The target is an Hpt protein from Desulfovibrionaceae, or possibly one domain of it.

Target sequence: MNIESLSDELILDTAKSLDRLDGEVEFLREIYGLFLEDGPTRLATISNALDEGDFIKASKAAHSLKGMCGTLNASALMELALELEMACRERNKAEAMRLKNEVERLLDVVVERIAAFMA

Starting nanobody (VHH), numbered sequentially along the chain: QVQLVESGGGLVQAGDSLRLSCAASGRTSEIALMGWFRQAPGKERERVASILADNGKTDYADSVKGRFTISRDNAKRTLYLQMNTLKPEDTAVYYCAAVDKELQLYWGQGTQVTVSS

In silico complex, binder last:
């Protein structure tokens, strides 16, 4: 996935998330704080599970990350997490590792956008 | 899925105390964050207080700091809001909110608090 060509809304649609909360920006900041902690933790779980060959654990962690991204309106990362989940279900280690690296790159961008929103 | 039901609202006089309860059911072990919101007539809903499930860290709106206390009883799956020194401007419908570990947001139906002078 070419991150540089993604629109801002596909990376993190903060306007949609804020509208869902009736404009309560401090509560959105708390939700983003949960993601800053749990998003990278899910990625670490995926990486460790793939290193151990535990595709069931990797798939479940990818599924969880996908759900989090969907709720935050981080749709590009959500779709990438779905591809990673599918590769894990197919036990395709090479593809899963490739997708995990792409997930890591895009997660870093999402984290940067959240940090900018919270500043 | 989480279901939230508020109770404890009513009519009180300025200076009185009132405790709101929010009973949570369903997948309550998956709750990561809970909060109280309120909506006064003609105003947007605002956050009053929040509590993190993992460490119990709380946060309060400036307008209620020192007067309101949020707490949670995990054994009873209940969120509380202790409201002391109530003022007419605290009059609102109070809503319980929860956010689970997949960041899904849930709302209760609300309970009316009316503070007369």
């Amino acid at each position: 996935m070419n991150i540089e060509s993604l629109s801002d809304e596909l990376i993190l649609d903060t306007a949609k998330s804020l509208d869902r909360l009736d404009g309560e920006v401090e509560f959105l900041r708390e939700i983003y704080g949960l993601f800053l902690e749990d998003g990278p933790t899910r990625l670490a779980t995926i990486s460790n599970a793939l290193d151990e060959g535990d595709f069931i654990k990797a798939s479940k962690a990818a599924h969880s990350l996908k759900g989090m991204c969907g709720t935050l309106n981080a749709s590009a990362l959500m779709e990438l997490a779905l591809e990673l989940e599918m590769a894990c279900r197919e036990r395709n280690k090479a593809e899963a590792m490739r997708l995990k690296n792409e997930v890591e790159r895009l997660l870093d961008v999402v984290v940067e956008r959240i940090a900018a929103f919270m500043a | 899925q989480v279901q939230l039901v508020e109770s404890g609202g009513g009519l009180v006089q300025a200076g009185d105390s009132l405790r709101l309860s929010c009973a949570a059911s369903g997948r309550t072990s998956e709750i990561a964050l809970m909060g109280w919101f309120r909506q006064a007539p003609g105003k947007e809903r605002e956050r009053v207080a929040s509590i993190l499930a993992d460490n119990g860290k709380t946060d309060y709106a400036d307008s209620v700091k020192g007067r309101f206390t949020i707490s949670r009883d995990n054994a009873k799956r209940t969120l509380y809001l202790q409201m002391n020194t109530l003022k007419p401007e605290d009059t609102a419908v109070y809503y319980c909110a929860a956010v689970d570990k997949e960041l899904q947001l849930y709302w209760g139906q609300g309970t009316q608090v009316t503070v007369s002078s």

None of these binders was made or assayed, and every structure and binding effect described is a prediction.

The first mutant combined A32F in CDR1 with L105T in CDR3 and was predicted to bind more tightly than the starting nanobody. A32 had rested against target L34, whereas the larger F32 lay on I31 and T71. L105 had only grazed the target, but T105 packed against its L21 and hydrogen-bonded to the backbone of R20, as a small hydroxyl-bearing side chain can.

The pose shifted as well. Binder L103 moved from a site around target L34, F35 and M68 to one formed by S17, R20, L21 and T71, and binder R45 exchanged its salt bridge to target D22 for one to E24. The gain could not be assigned to either substitution alone, and both entered the parent sequence.

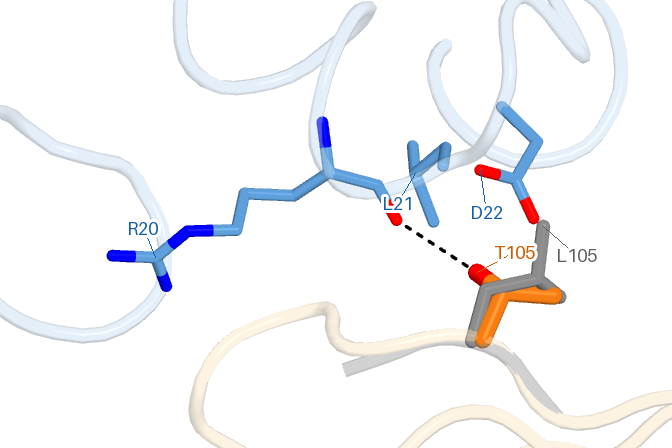
L105T, with the old binder laid onto the new pose, the old side chain in gray, the new in orange and target R20, L21 and D22 in blue. Dashes in these pictures mark polar contacts in a single prediction; the text follows the consensus of the predictions, so the two can differ.

L33F in CDR1, together with L52M in CDR2, scored far below the parent sequence. L33 had packed on target F27 and I31; the phenylalanine kept F27 but met E30 and L34 in place of I31. M52 stayed on target L34. Farther away, binder T105 and W107 lost their hydrogen bonds to target R20 and D22, suggesting that the new side chains had unsettled the wider interface.

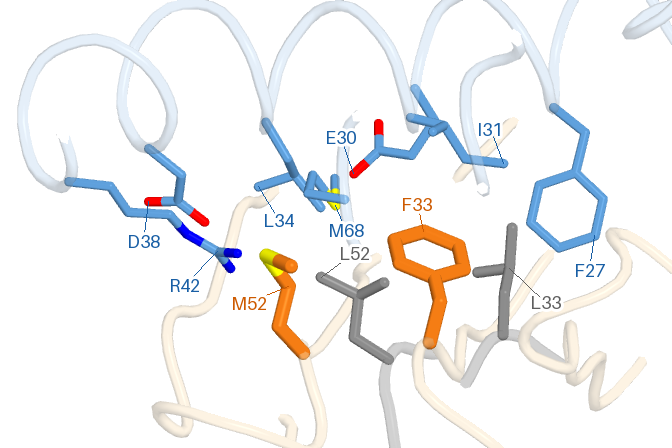
L33F and L52M near target F27, E30, I31 and L34.

Pairing S50R in CDR2 with E102L in CDR3 was computed to be strongly unfavorable. The serine's hydrogen bond to target E30 became a salt bridge, ordinarily an attractive exchange. However, L102 lacked the backbone hydrogen bond that E102 had made to target R20, binder T105 traded its bond to R20 for one to D22, and binder L33 left target I31. The new charge pair apparently did not repay these losses.

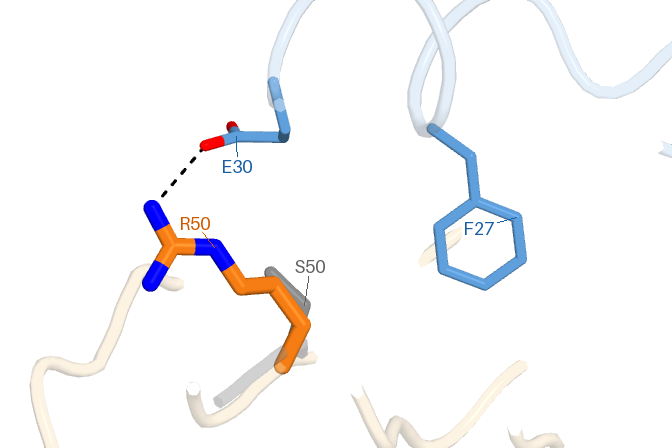
S50R with target F27 and E30.

With L33M and the CDR3 substitution L103I, the nanobody was predicted to bind much more weakly. No reliable pose emerged, so the new contacts were unknown. Both leucines had made nonpolar contacts, L33 with target F27 and I31, and L103 with S17, R20, L21 and T71. Their replacements were also hydrophobic, which hinted that shape mattered at one or both sites.

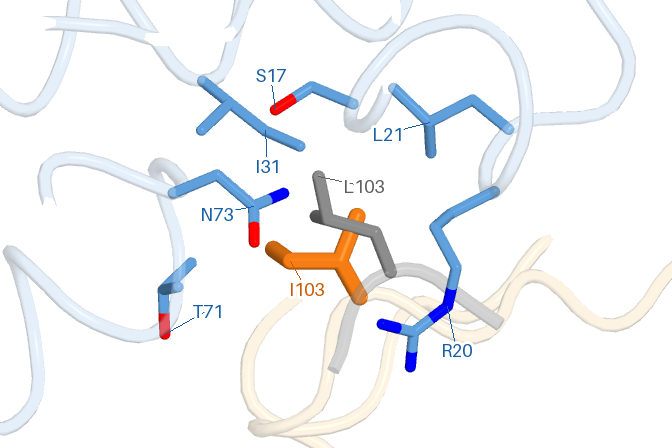
L103I among target S17, R20, L21 and T71.

The S50T and L103V mutant also fell far below the parent sequence and could not be placed on the target with confidence. Threonine retained a hydroxyl that might have bonded to target E30, while valine offered less reach toward R20 and L21. Both branch close to the backbone, a possible source of poor fit.

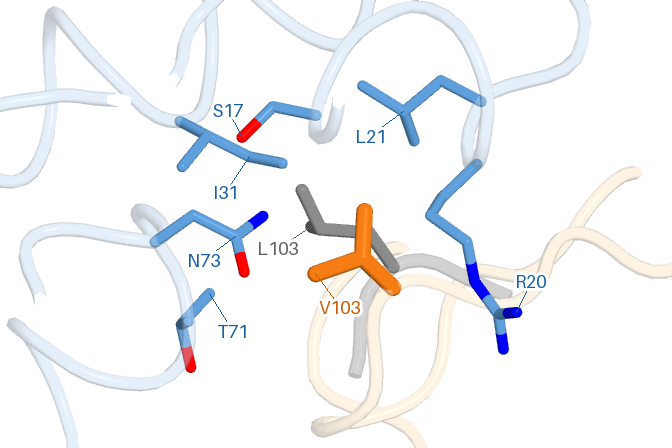
L103V beside target S17, R20, L21 and T71.

G35M in CDR1 and L103W were together computed to be highly unfavorable, and the binding geometry was left uncertain. G35 had just brushed target F27, and L103 had fitted between target L21 and T71. Each substitution added considerable bulk, so crowding at either position was plausible.

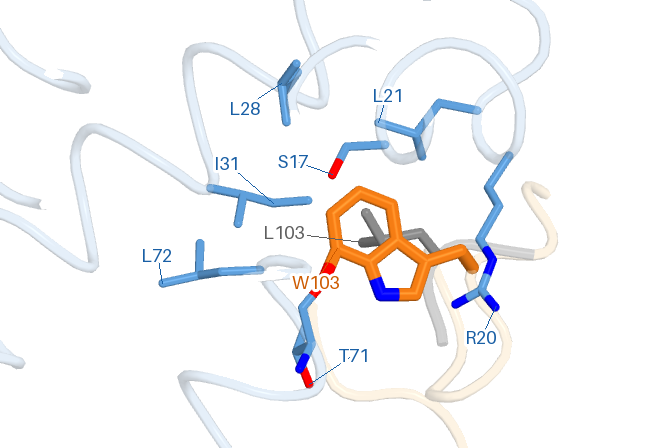
L103W with target R20, L21, I31 and T71.

Much weaker binding was predicted for F32V with L103H, again without a dependable pose. Valine removed the ring that had covered target I31 and T71, and histidine put a polar ring where leucine had packed against L21 and T71. The pair probably depleted the nonpolar surface offered to this patch.

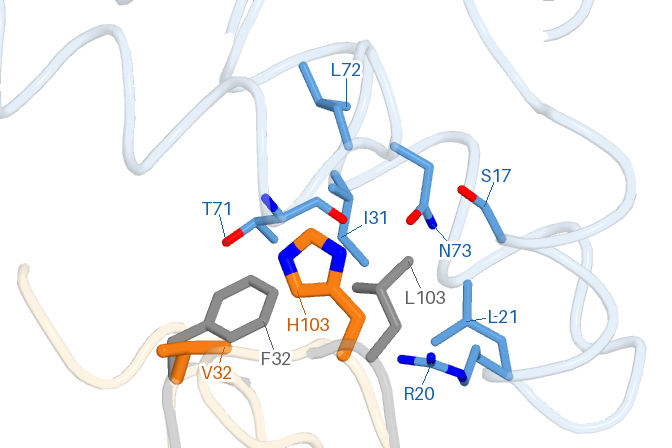
L103H and F32V, laid onto the earlier design's pose, with target R20, L21, I31 and T71.

A mutant carrying L33P and L103I scored far below the parent sequence. It adopted a different pose, in which P33 kept target F27 but lost I31. I103 left S17, R20 and L21 to pack on target L34, F35, M68 and T71, with a backbone hydrogen bond to T71. This resembled the site L103 had occupied in the starting nanobody, so hydrophobic contact there was evidently no guarantee of a favorable prediction.

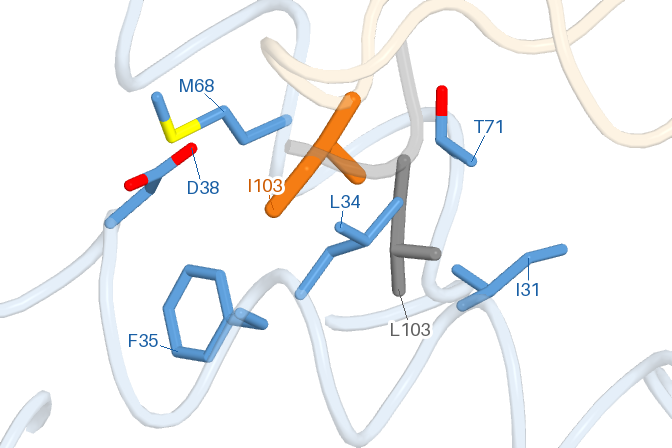
L103I near target L34, F35, M68 and T71, with the old binder laid onto the new pose.

L33K, accompanied by Q104N in CDR3, was predicted to bind far more weakly and yielded no trustworthy complex. Q104 had made only glancing contact with target R20, whereas L33 had lain on F27 and I31. Placing a charge against those nonpolar side chains seemed the likelier cause, although the two effects were not separated.

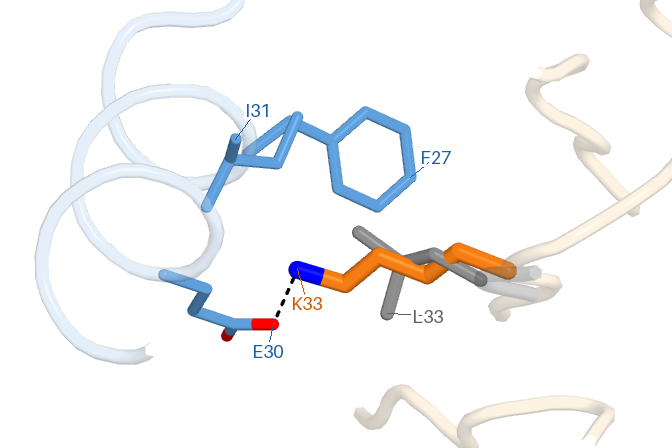
L33K with target F27, E30 and I31.

The combination of G35A and L103F was computed to be very unfavorable, and its pose was unresolved. Alanine added only a methyl group near target F27, and phenylalanine preserved the hydrophobic character of the leucine beside target L21. Either the flat ring fitted poorly or position 35 had little room for a side chain.

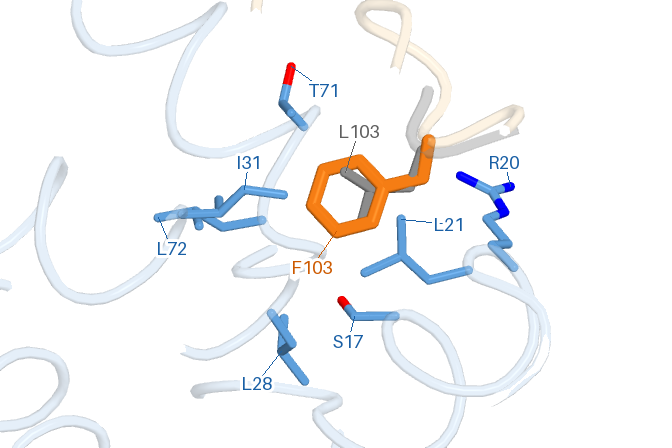
L103F among target R20, L21, I31 and T71.

Within CDR3, E102Q and T105D gave a mutant that scored far below the parent sequence. Q102 preserved the backbone hydrogen bond to target R20. D105 packed on target L21 and F27, but it lost the threonine's bond to the R20 backbone and brought a negative charge close to D22 and E24. Binder W107 also lost its bond to target D22. Repulsion from this acidic loop was a reasonable explanation.

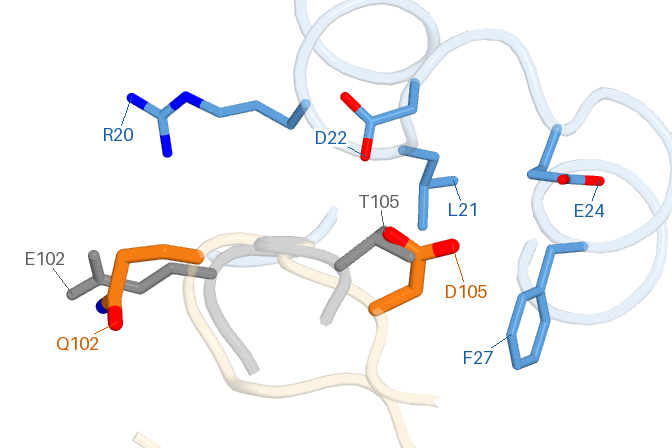
T105D and E102Q with target R20, L21, D22 and E24.

For A97N and Q104P, both in CDR3, the prediction was much weaker binding, with no well-defined pose. A97 had packed on target F27, a contact for which the larger, polar asparagine was probably ill suited. Q104 had scarcely reached the target, but proline could have distorted the loop next to binder L103.

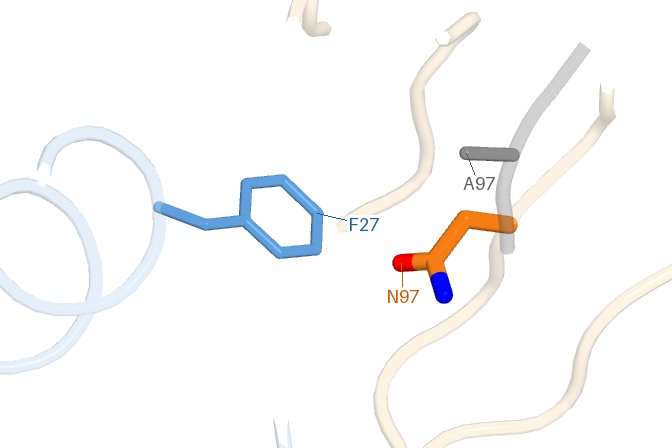
A97N beside target F27.

The mutant with E30S in CDR1 and L52F in CDR2 was predicted to bind more tightly. Binder position 30 made no persistent contact as either glutamate or serine. L52 had packed on target L34, and F52 kept that contact while extending onto target E30. The broader ring may have covered more of the helix, though removing a negative charge from a binder facing an acidic surface could also have helped. Both substitutions were carried into the parent sequence.

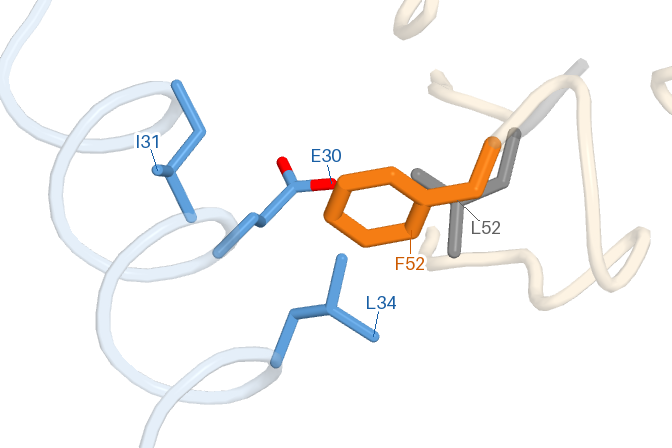
L52F with target E30, I31 and L34.

Introducing S50Y and the CDR3 substitution K101Y into this new parent sequence was computed to be strongly unfavorable, and no convincing pose was found. S50 had hydrogen-bonded to target E30, and tyrosine would have held its hydroxyl much farther out. K101 had bonded to target T71 through its backbone, so the cost of changing that side chain was less clear.

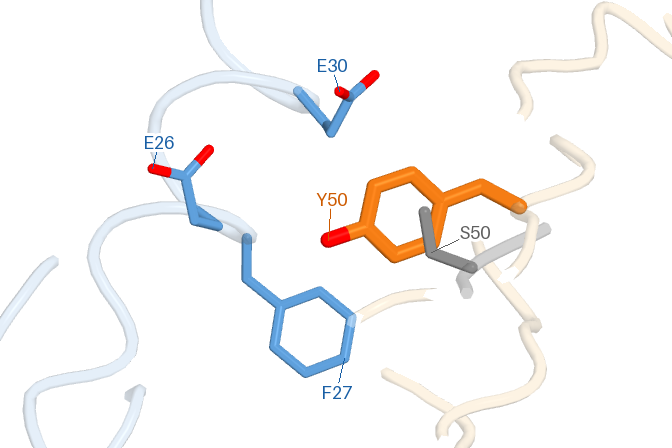
S50Y near target E26, F27 and E30.

L33R with L103F scored far below the parent sequence and likewise lacked a reliable pose. Arginine put a long, charged side chain where leucine had met target F27 and I31, and phenylalanine again replaced the leucine against R20 and L21. Because both sites changed, neither could be blamed alone.

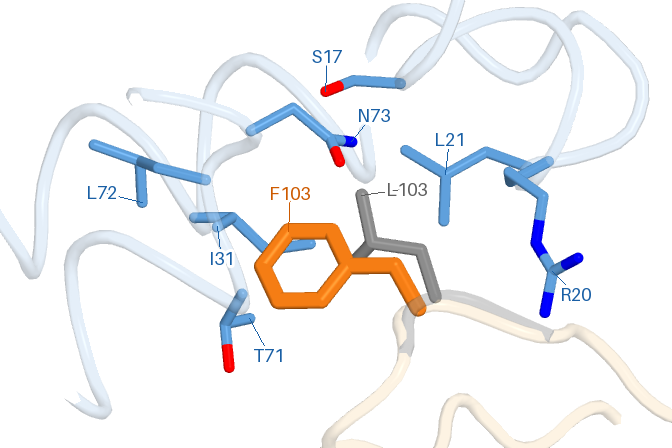
L103F, laid onto the earlier design's pose, with target S17, R20, L21 and T71.

The F52R and K101A mutant was predicted to bind much more weakly. R52 stayed on target L34 and formed a salt bridge with D38, but gave up the ring's packing on E30. A101 kept the backbone bond to target T71. Meanwhile, binder L33 lost target I31, and binder T105 lost its hold on R20 and L21. As with S50R, a new salt bridge came with the loss of established contacts elsewhere.

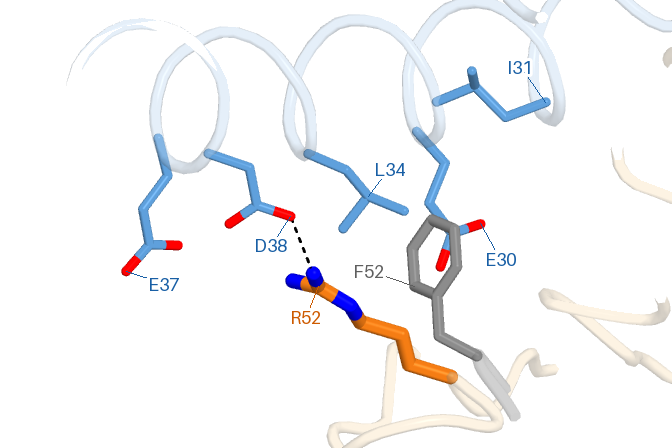
F52R with target E30, L34 and D38.

Two CDR2 substitutions, S50A and D59L, were jointly computed to be highly unfavorable. D59 had sat near the like-charged target E30, and leucine replaced that repulsion with packing. Alanine, however, could not make the serine's hydrogen bond to E30 and only skimmed target F27. The target's carboxylate may have been left partly covered and short of a polar partner.

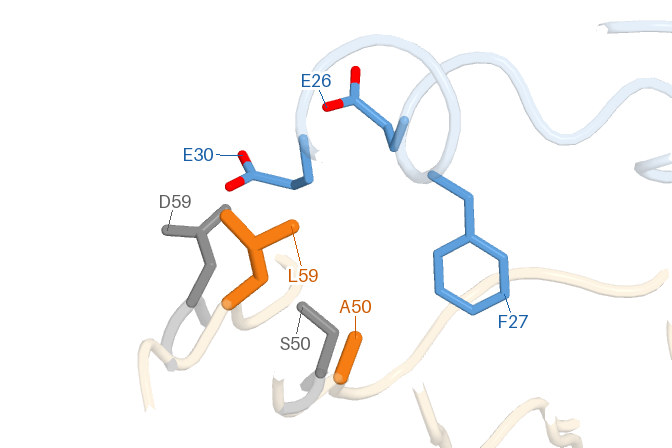
D59L and S50A with target E26, F27 and E30.

F32Y combined with L103S scored far below the parent sequence. Y32 packed on target I31 and T71 as the phenylalanine had. S103 hydrogen-bonded to the backbone of target T71, and binder T105 gained a backbone-to-backbone bond with target R20, but the leucine's packing on S17, R20, L21 and T71 was gone. The polar bonds appeared to be a poor substitute for it.

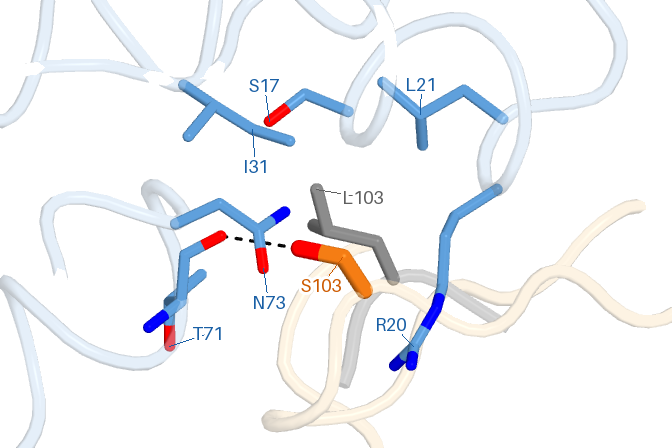
L103S among target S17, R20, L21 and T71.

The best design overall carried E30S, A32F, L52F and L105T. It had a confidently modelled interface and was predicted to bind much more tightly than the starting nanobody.

Final sequence: QVQLVESGGGLVQAGDSLRLSCAASGRTSSIFLMGWFRQAPGKERERVASIFADNGKTDYADSVKGRFTISRDNAKRTLYLQMNTLKPEDTAVYYCAAVDKELQTYWGQGTQVTVSS

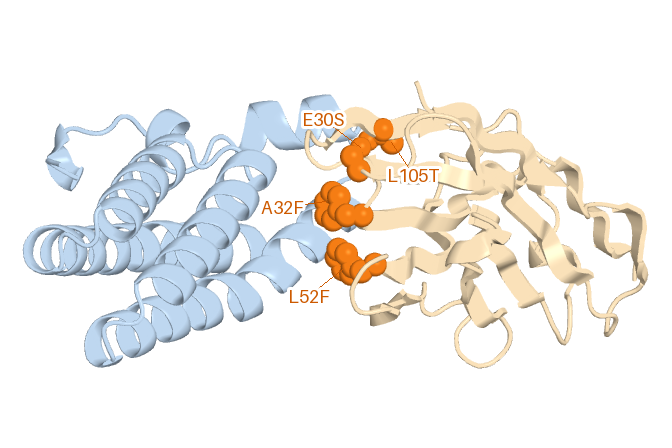
The final complex, with the target in pale blue, the binder in pale orange and side chains that differ from the start as orange spheres.

Taken together, the predictions favored a binder that covered the target's nonpolar L21, F27, I31 and L34, along with T71, using closely fitting side chains. These were phenylalanines at binder positions 32 and 52, leucines at 33 and 103, and the smaller A97 and V99 against target F27. Every mutant that replaced L33 or L103 scored far lower, even when the replacement was hydrophobic, although each also carried a second substitution.

Around this core, the predictions favored small hydroxyl-bearing residues, with binder S50 bonding to target E30 and binder T105 to the backbone of target R20. Framework R45, R47 and W107 met the target's acidic E24, E30 and D22, respectively, and the backbone of binder K101 and E102 held target T71 and R20. The changes to avoid, as far as paired substitutions could show, were added bulk at binder positions 35, 50 and 97, a charge at 33, an acidic residue at 105, and salt bridges or hydrogen bonds gained at the expense of existing packing.